Designing a nanobody against a Paenibacillus nuclease domain

How does a binder hold on to a surface made mostly of loops? Serine, glycine and proline offer little side chain to bury, so a partner must combine shallow packing with hydrogen bonds placed well enough to repay the cost of displacing water. Such a site lies on our target, the Phage-Barnase-EndoU-ColicinE5/D-RelE like nuclease 3 domain-containing protein from Paenibacillus.

Target sequence: MTSDRVIIGRVTEEVLSMLSLSYGEKEIVLWKDRIKYLDKHRADFSSDEAFEKHIKLIPQIIEKPDYVGLHPKGDSIQYIKRIDELMLVAVRISNNKNWAFRSSYPISQETFDTYIASGSVKRVDEDS

Starting nanobody: EVQLVESGGGLVQAGGSLRLSCVASGITIGNYFMAWYRQPPGNERDWVATIDGSNTYYADSVKGRFTVSRDNAKNTLYLQMNSLEPEDTATYYCWDVRNNIWGQGTLVTVSS

Predicted starting complex, target first:
Amino acid sequence: MTSDRVIIGRVTEEVLSMLSLSYGEKEIVLWKDRIKYLDKHRADFSSDEAFEKHIKLIPQIIEKPDYVGLHPKGDSIQYIKRIDELMLVAVRISNNKNWAFRSSYPISQETFDTYIASGSVKRVDEDS
Amino acid sequence: EVQLVESGGGLVQAGGSLRLSCVASGITIGNYFMAWYRQPPGNERDWVATIDGSNTYYADSVKGRFTVSRDNAKNTLYLQMNSLEPEDTATYYCWDVRNNIWGQGTLVTVSS
């Protein structure tokens, strides 16, 4: 009976426009069973404290990303922000009323530089 | 109204080649994100290739054999398929991610 999901943010008109997507704004839901799936990325962080800190900041990454992009498959939006680490948040694109949180993990500077060089992610201006 | 129409599918022997076309109307393909997917008989659609601006991306299973390209004068997306294998048998679809529009598909059958 208890809700199995939490709303963690919104795909805004600004982000949709930057990615040339013709959808209306979408709320982003985190299904509670995905939280345990995120634990597989715990070892990617320098400590358990770093992991917990960054997971709590997922909504902030969505709200004020440094970069956004489309995955090459076209099926998710990637949000990137530097906290202590460069963090990526992936949100699944669908025909559903709400879009779903897919995954989040840190990325290396080398991986990020590749995304920038290829043009697969775009910088979000500080005040648009 | 946006429409995508694929063509160029057919029966080909393993090792052969085909070029698929996807003609767009109601939208300009331009430099925008366009993708090819395929659906093998009885299976889900699988990603094949993407073109976005001047960048191209390929599934590991087709890398080196397939080439995605476009011709803006003809408003057409292409998929050149070389060294075809029986596992490439599928209905091939082009996809406009912006408007979430799929074509009707074109069947490719690769015989051994």
């Amino acid at each position: 009976m208890t809700s199995d999901r939490v709303i963690i943010g919104r795909v805004t008109e600004e982000v949709l426009s930057m990615l040339s997507l013709s959808y209306g704004e979408k709320e982003i839901v985190l299904w509670k069973d995905r939280i345990k799936y995120l634990d597989k990325h715990r070892a990617d962080f320098s400590s358990d404290e770093a992991f917990e800190k960054h997971i709590k900041l997922i909504p902030q990454i969505i709200e004020k990303p440094d970069y956004v992009g489309l995955h090459p498959k076209g099926d998710s939006i990637q949000y990137i922000k530097r906290i202590d680490e460069l963090m990526l948040v992936a949100v699944r694109i669908s025909n559903n009323k709400n879009w779903a949180f897919r995954s989040s993990y840190p990325i290396s500077q080398e991986t990020f530089d590749t995304y920038i060089a290829s043009g697969s992610v775009k910088r979000v201006d500080e005040d648009s | 109204e946006v429409q995508l129409v694929e063509s160029g599918g057919g029966l080909v022997q393993a090792g052969g080649s085909l070029r698929l076309s996807c003609v767009a109307s109601g939208i300009t393909i331009g430099n925008y994100f366009m993708a090819w997917y395929r659906q093998p008989p009885g299976n889900e659609r699988d990603w094949v290739a993407t073109i976005d601006g001047s960048n191209t991306y390929y599934a590991d299973s087709v890398k080196g054999r397939f080439t995605v390209s476009r011709d803006n004068a003809k408003n057409t997306l292409y998929l050149q398929m070389n060294s075809l294998e029986p596992e490439d048998t599928a209905t091939y679809y082009c996809w406009d991610v912006r408007n979430n529009i799929w074509g009707q598909g074109t069947l490719v059958t690769v015989s051994s």

Every structure and binding outcome here is a prediction from a modeled interface, not a measurement. Residues are numbered sequentially along each chain, without an antibody numbering scheme.

In the starting design, binder residues F33, Y37, W47, T50, Y57, W95 and V97 gather around the target stretch from L70 to G74. Binder residues 98 to 100, in the third complementarity-determining loop (CDR3), meet target S20, S22, Y23 and N95. All mutations are in the binder, and each design is built on and compared with the reference, the best design so far.

1. On this prediction, N55→H/N100→K would make binding weaker. In CDR2, histidine keeps the hydrogen bond that N55 makes to the backbone of target S118 and adds packing against S118 and G119. In CDR3, lysine still rests on target Y23 but loses the hydrogen bond to target N95, while binder V97 loses contact with target G74. These losses may outweigh the added packing, though neither mutation is tested alone.

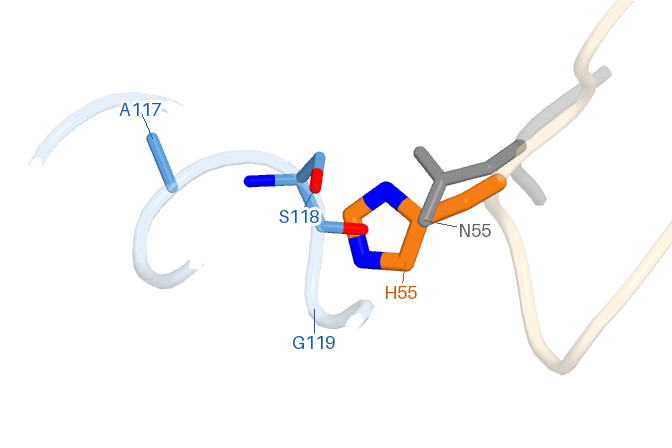
N55→H beside target A117, S118 and G119, with the old side chain gray, the new one orange and target residues blue. These views use one predicted model apiece and draw its polar contacts as dashes; only those that persist from model to model count as bonds in the text.

2. Once N55→D/Y57→D is made, the binder is expected to grip the target far more loosely than the reference does. Originally, N55 bonds to the backbone of target S118, and its CDR2 neighbor Y57 lies against target P72. The variant has no reliable modeled position, so any explanation is an inference: aspartate can neither donate a hydrogen bond as an amide does nor cover proline as an aromatic ring does.

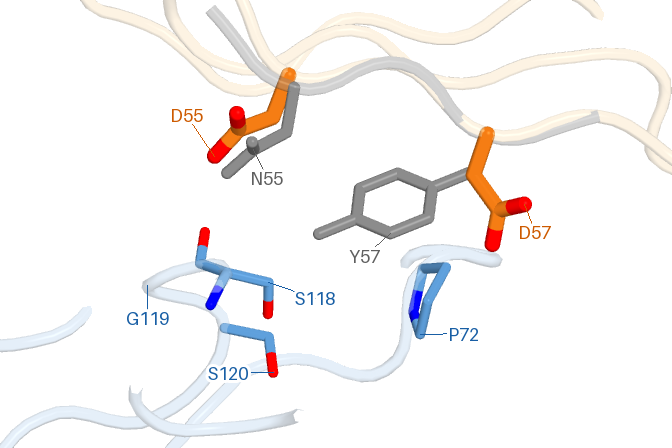
N55→D/Y57→D laid onto the reference pose, with target P72 and S118 to S120.

3. With N55→D/Y57→P on the binder, predicted affinity falls far below the reference. The same contacts with target S118 and P72 are at stake, and the new arrangement is again uncertain. Proline is nonpolar, but it lacks tyrosine's broad face and restricts the backbone. Because this design shares N55→D with the previous one, we cannot single out the loss of Y57.

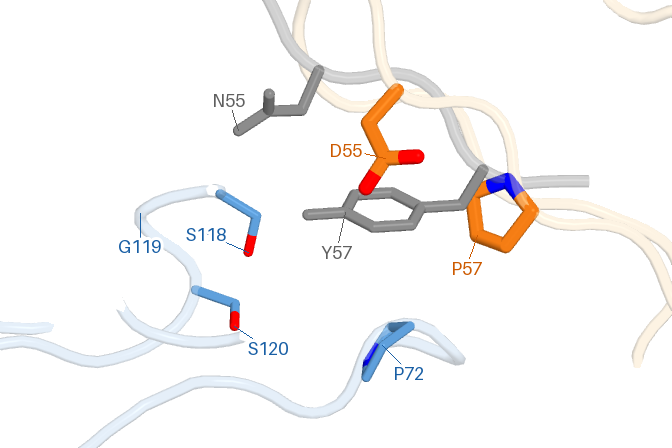
N55→D/Y57→P near target P72 and S118 to S120.

4. In silico, the affinity of G30→S/F33→R declines sharply relative to the reference. Both positions are in CDR1, where G30 makes no lasting target contact and F33 lies across target L70, P72 and G74. No dependable complex emerges. Putting a flexible, charged side chain on this nonpolar patch is plausibly costly, and replacing glycine may also alter the loop.

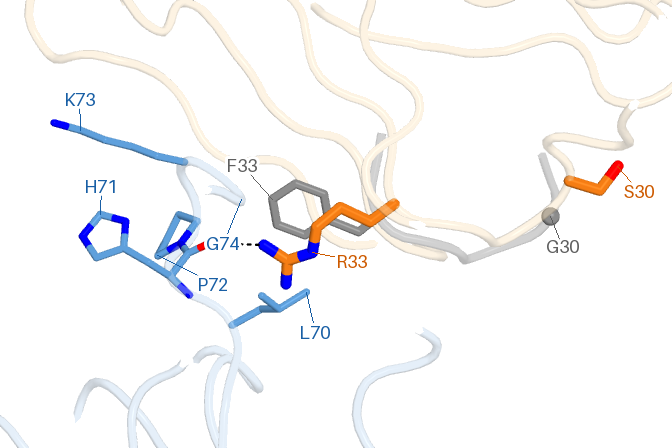
G30→S/F33→R with target L70 to G74.

5. Swap in F33→L/V97→A and the nanobody ends up a much weaker binder in the model. In the reference, F33 covers target L70, P72 and G74, while V97 in CDR3 touches target L21 and G74. Both replacements are hydrophobic but smaller, so they may leave gaps. The variant's placement is too uncertain to confirm this.

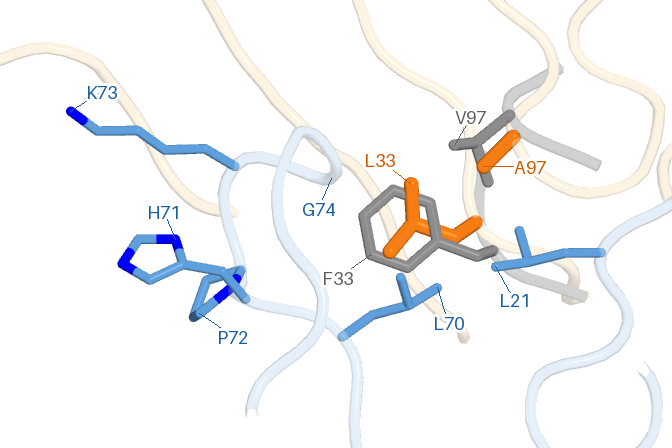
F33→L/V97→A with target L21 and L70 to G74.

6. Y32→R/W95→Y would, on this prediction, weaken binding greatly. Y32 in CDR1 ordinarily touches target S20, and W95 in CDR3 sits against target G74. Glycine lets a broad ring approach the backbone closely, and tyrosine may cover it less well than tryptophan. With two mutations and no trustworthy new contacts, that remains a conjecture.

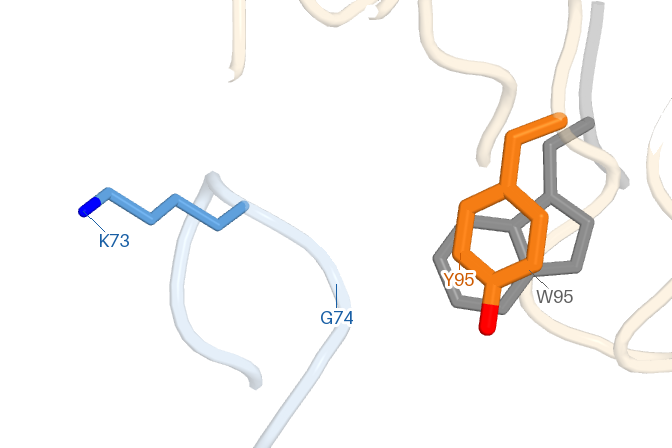
W95→Y beside target K73 and G74.

7. Once F33→R is made alone, the binder is predicted to hold the target more loosely than the reference does. Arginine keeps contact with target L70 but trades the packing on P72 and G74 for hydrogen bonds to the backbone of H71 and P72. Binder Y57 also gains a bond to the backbone of target S118. The new bonds apparently fail to repay the loss of the ring and the cost of stripping water from a charge.

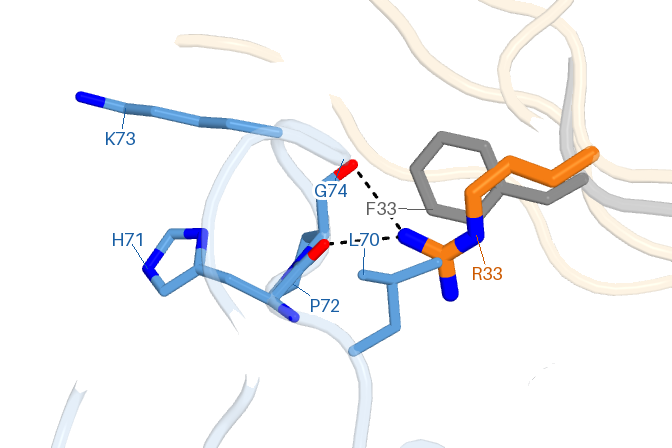
F33→R against target L70 to G74.

8. With V97→I on the binder, computed affinity drops steeply relative to the reference. Isoleucine retains valine's contacts with target L21 and G74 and also reaches L70, so the contacts do not explain the result. The extra carbon may crowd a space that valine already fills.

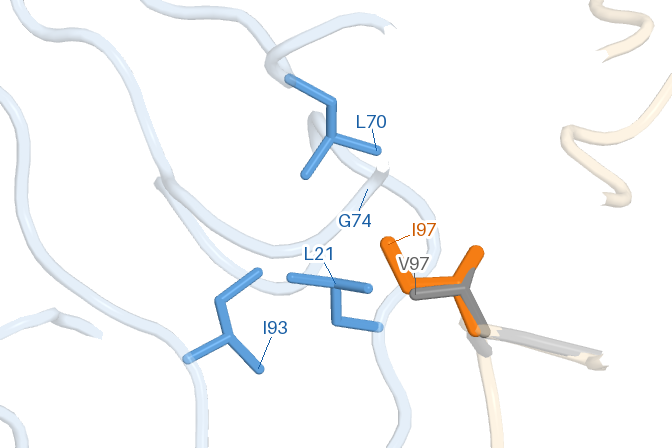
V97→I among target L21, L70, G74 and I93.

9. In silico, the N100→P variant's affinity declines greatly against the reference. Asparagine here leans on target Y23 and hydrogen-bonds to target N95, whereas the variant cannot be placed with confidence. Proline removes both the side-chain amide and the backbone NH, so it may sacrifice the bond and reshape CDR3 together.

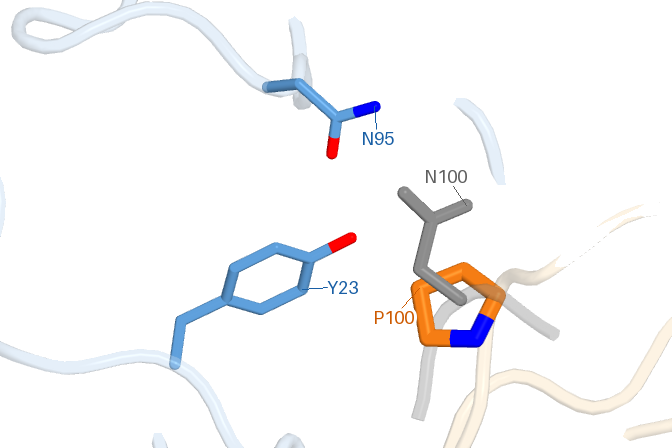
N100→P laid onto the reference pose, beside target Y23 and N95.

10. Swap in F33→W and the result is a far weaker predicted binder. Tryptophan preserves the aromatic character that F33 presents to target L70, P72 and G74, yet no clear binding geometry results. Its larger ring may not fit. Taken with the arginine and leucine designs, this suggests that the patch selects for shape as well as chemistry.

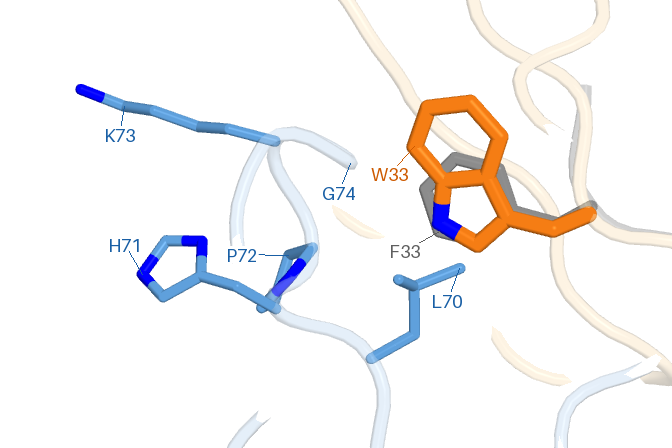
F33→W against target L70 to G74.

11. On this prediction, Y32→R/N100→I would make binding much weaker. The original residues touch target S20 and target Y23 and N95, respectively, and the new contacts are unresolved. Isoleucine could in principle pack against tyrosine, but its side chain cannot hydrogen-bond to target N95. That fits the other changes at position 100, although Y32→R may contribute.

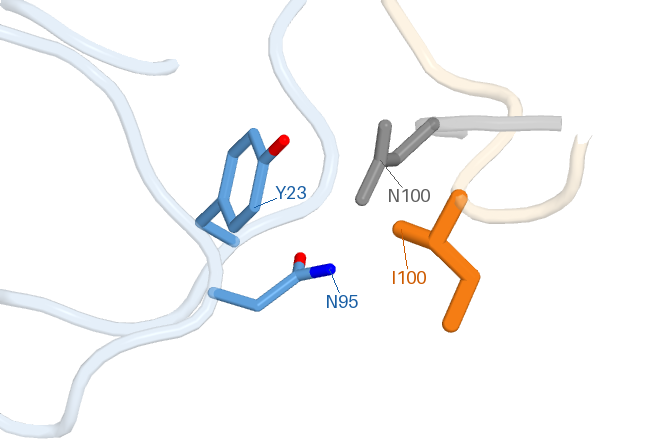
N100→I laid onto the reference pose, beside target Y23 and N95.

12. Once Y32→L/D52→P is made, the modeled grip is far looser than that of the reference. Leucine gives up tyrosine's contact with target S20. In CDR2, D52 has no regular partner on the target, and proline only grazes target P72. Binder R98 gains packing with target L21 and L70 and a bond to the L19 backbone, but binder W47 leaves target P72 and binder N55 loses its bond to target S118. Such scattered changes suggest a shifted binder, perhaps because proline distorts CDR2.

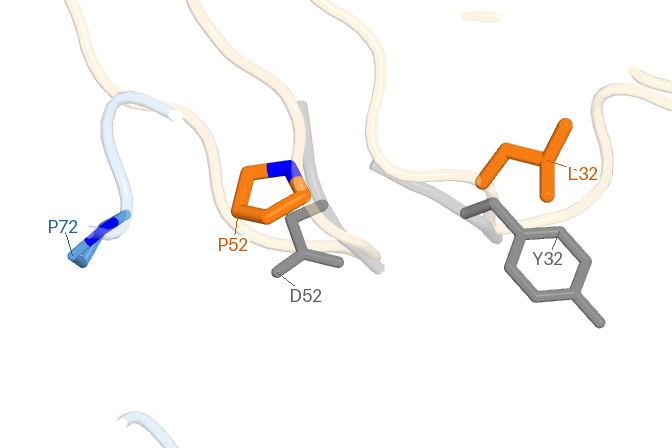
Y32→L/D52→P with target P72, the old binder laid onto the new pose.

13. With Y32→A/N100→P on the binder, predicted affinity is far lower than for the reference. The mutations remove the ring that meets target S20 and the amide that meets target Y23 and N95, and the model settles on no reliable arrangement. Since N100→P alone already causes a large predicted loss, we learn little about alanine at position 32.

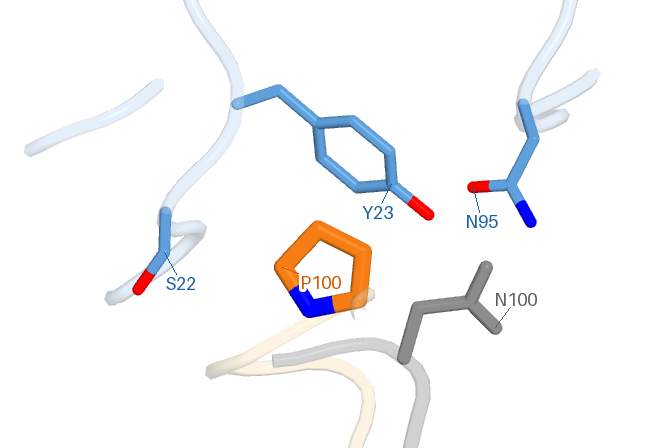
N100→P near target S22, Y23 and N95.

14. In silico, affinity for Y57→K/W95→H falls far short of the reference, which is still the starting design. Y57 and W95 normally cover target P72 and G74. Where their replacements sit is unclear, but lysine has no ring and histidine has a smaller, more polar one. Lost aromatic cover is a reasonable inference, with the share of each position unknown.

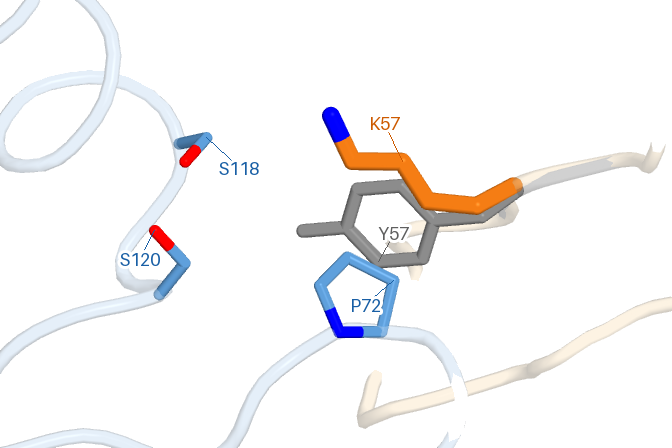
Y57→K laid onto the reference pose, near target P72, S118 and S120.

15. Swap in R98→N and the nanobody ends up a stronger predicted binder. Arginine at this CDR3 position packs against target S20 and uses its own backbone to hydrogen-bond with target S22, including a backbone-to-backbone bond. Asparagine keeps all of this and adds a bond to the backbone of S20. Binder N100 also gains a bond to target Y23, while binder Y32 loses contact with target S20. A short amide seems better matched to this nearby backbone than a long, charged side chain. This design becomes the reference.

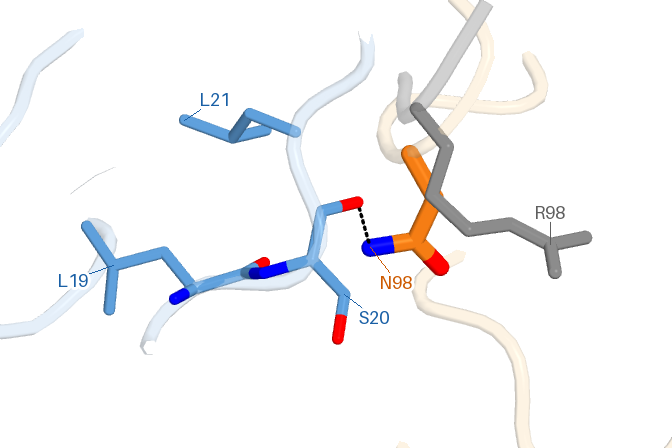
R98→N beside target L19, S20 and L21.

16. On this prediction, adding Y32→N/S54→R would make binding stronger than in the new reference. Neither position 32 in CDR1 nor position 54 in CDR2 holds a steady target contact before or after, and binder N99 loses its hydrogen bond to target S22. The contacts therefore leave the gain unexplained. Loop conformation or longer-range electrostatics could contribute, but neither mutation can be credited separately. Both are carried forward.

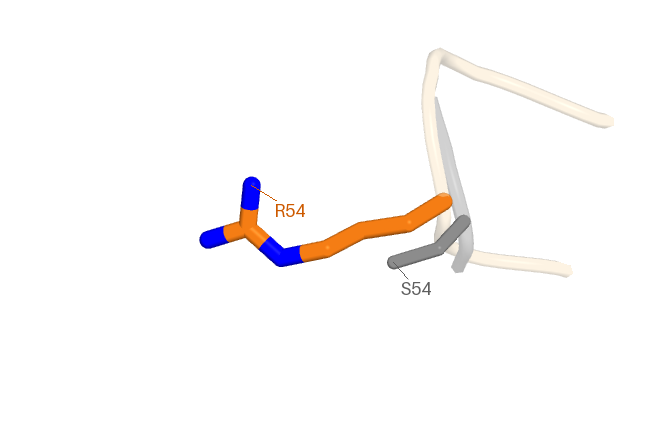
S54→R, with no target residue close enough to be drawn.

The best design overall carries Y32→N/S54→R/R98→N. It is predicted to bind far better than the starting nanobody, and its interface is modeled with confidence.

Final sequence: EVQLVESGGGLVQAGGSLRLSCVASGITIGNNFMAWYRQPPGNERDWVATIDGRNTYYADSVKGRFTVSRDNAKNTLYLQMNSLEPEDTATYYCWDVNNNIWGQGTLVTVSS

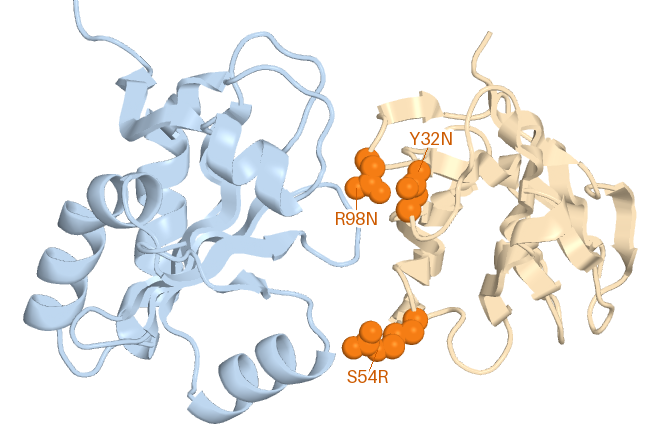
The whole final complex, with the target pale blue, the binder pale orange and the side chains of Y32→N/S54→R/R98→N as orange spheres.

What does this target want from a binder? The predictions favor closely fitted nonpolar cover over target L70 to G74. On the binder, that means phenylalanine at 33 and valine at 97, both supported by single mutations, along with Y57 and W95, which are changed only in pairs. Binder W47 adds packing, and Y37 and T50 bond to the target backbone, though none of these is varied. Around this core, the predictions favor short, neutral amides: binder N98 for target S20 and S22, binder N100 for target Y23 and N95 and, less certainly, binder N55 for target S118. Asparagine at 32 and arginine at 54 are favored as a pair, for reasons unknown.

The predictions disfavor extra bulk at 33 or 97, shrinking both together, arginine at 33 and proline at 100. Designs that put proline in CDR2 or replace the rings at 57 or 95 also fare poorly. Added contacts appear to help only when the existing fit around the target's proline and glycine is preserved.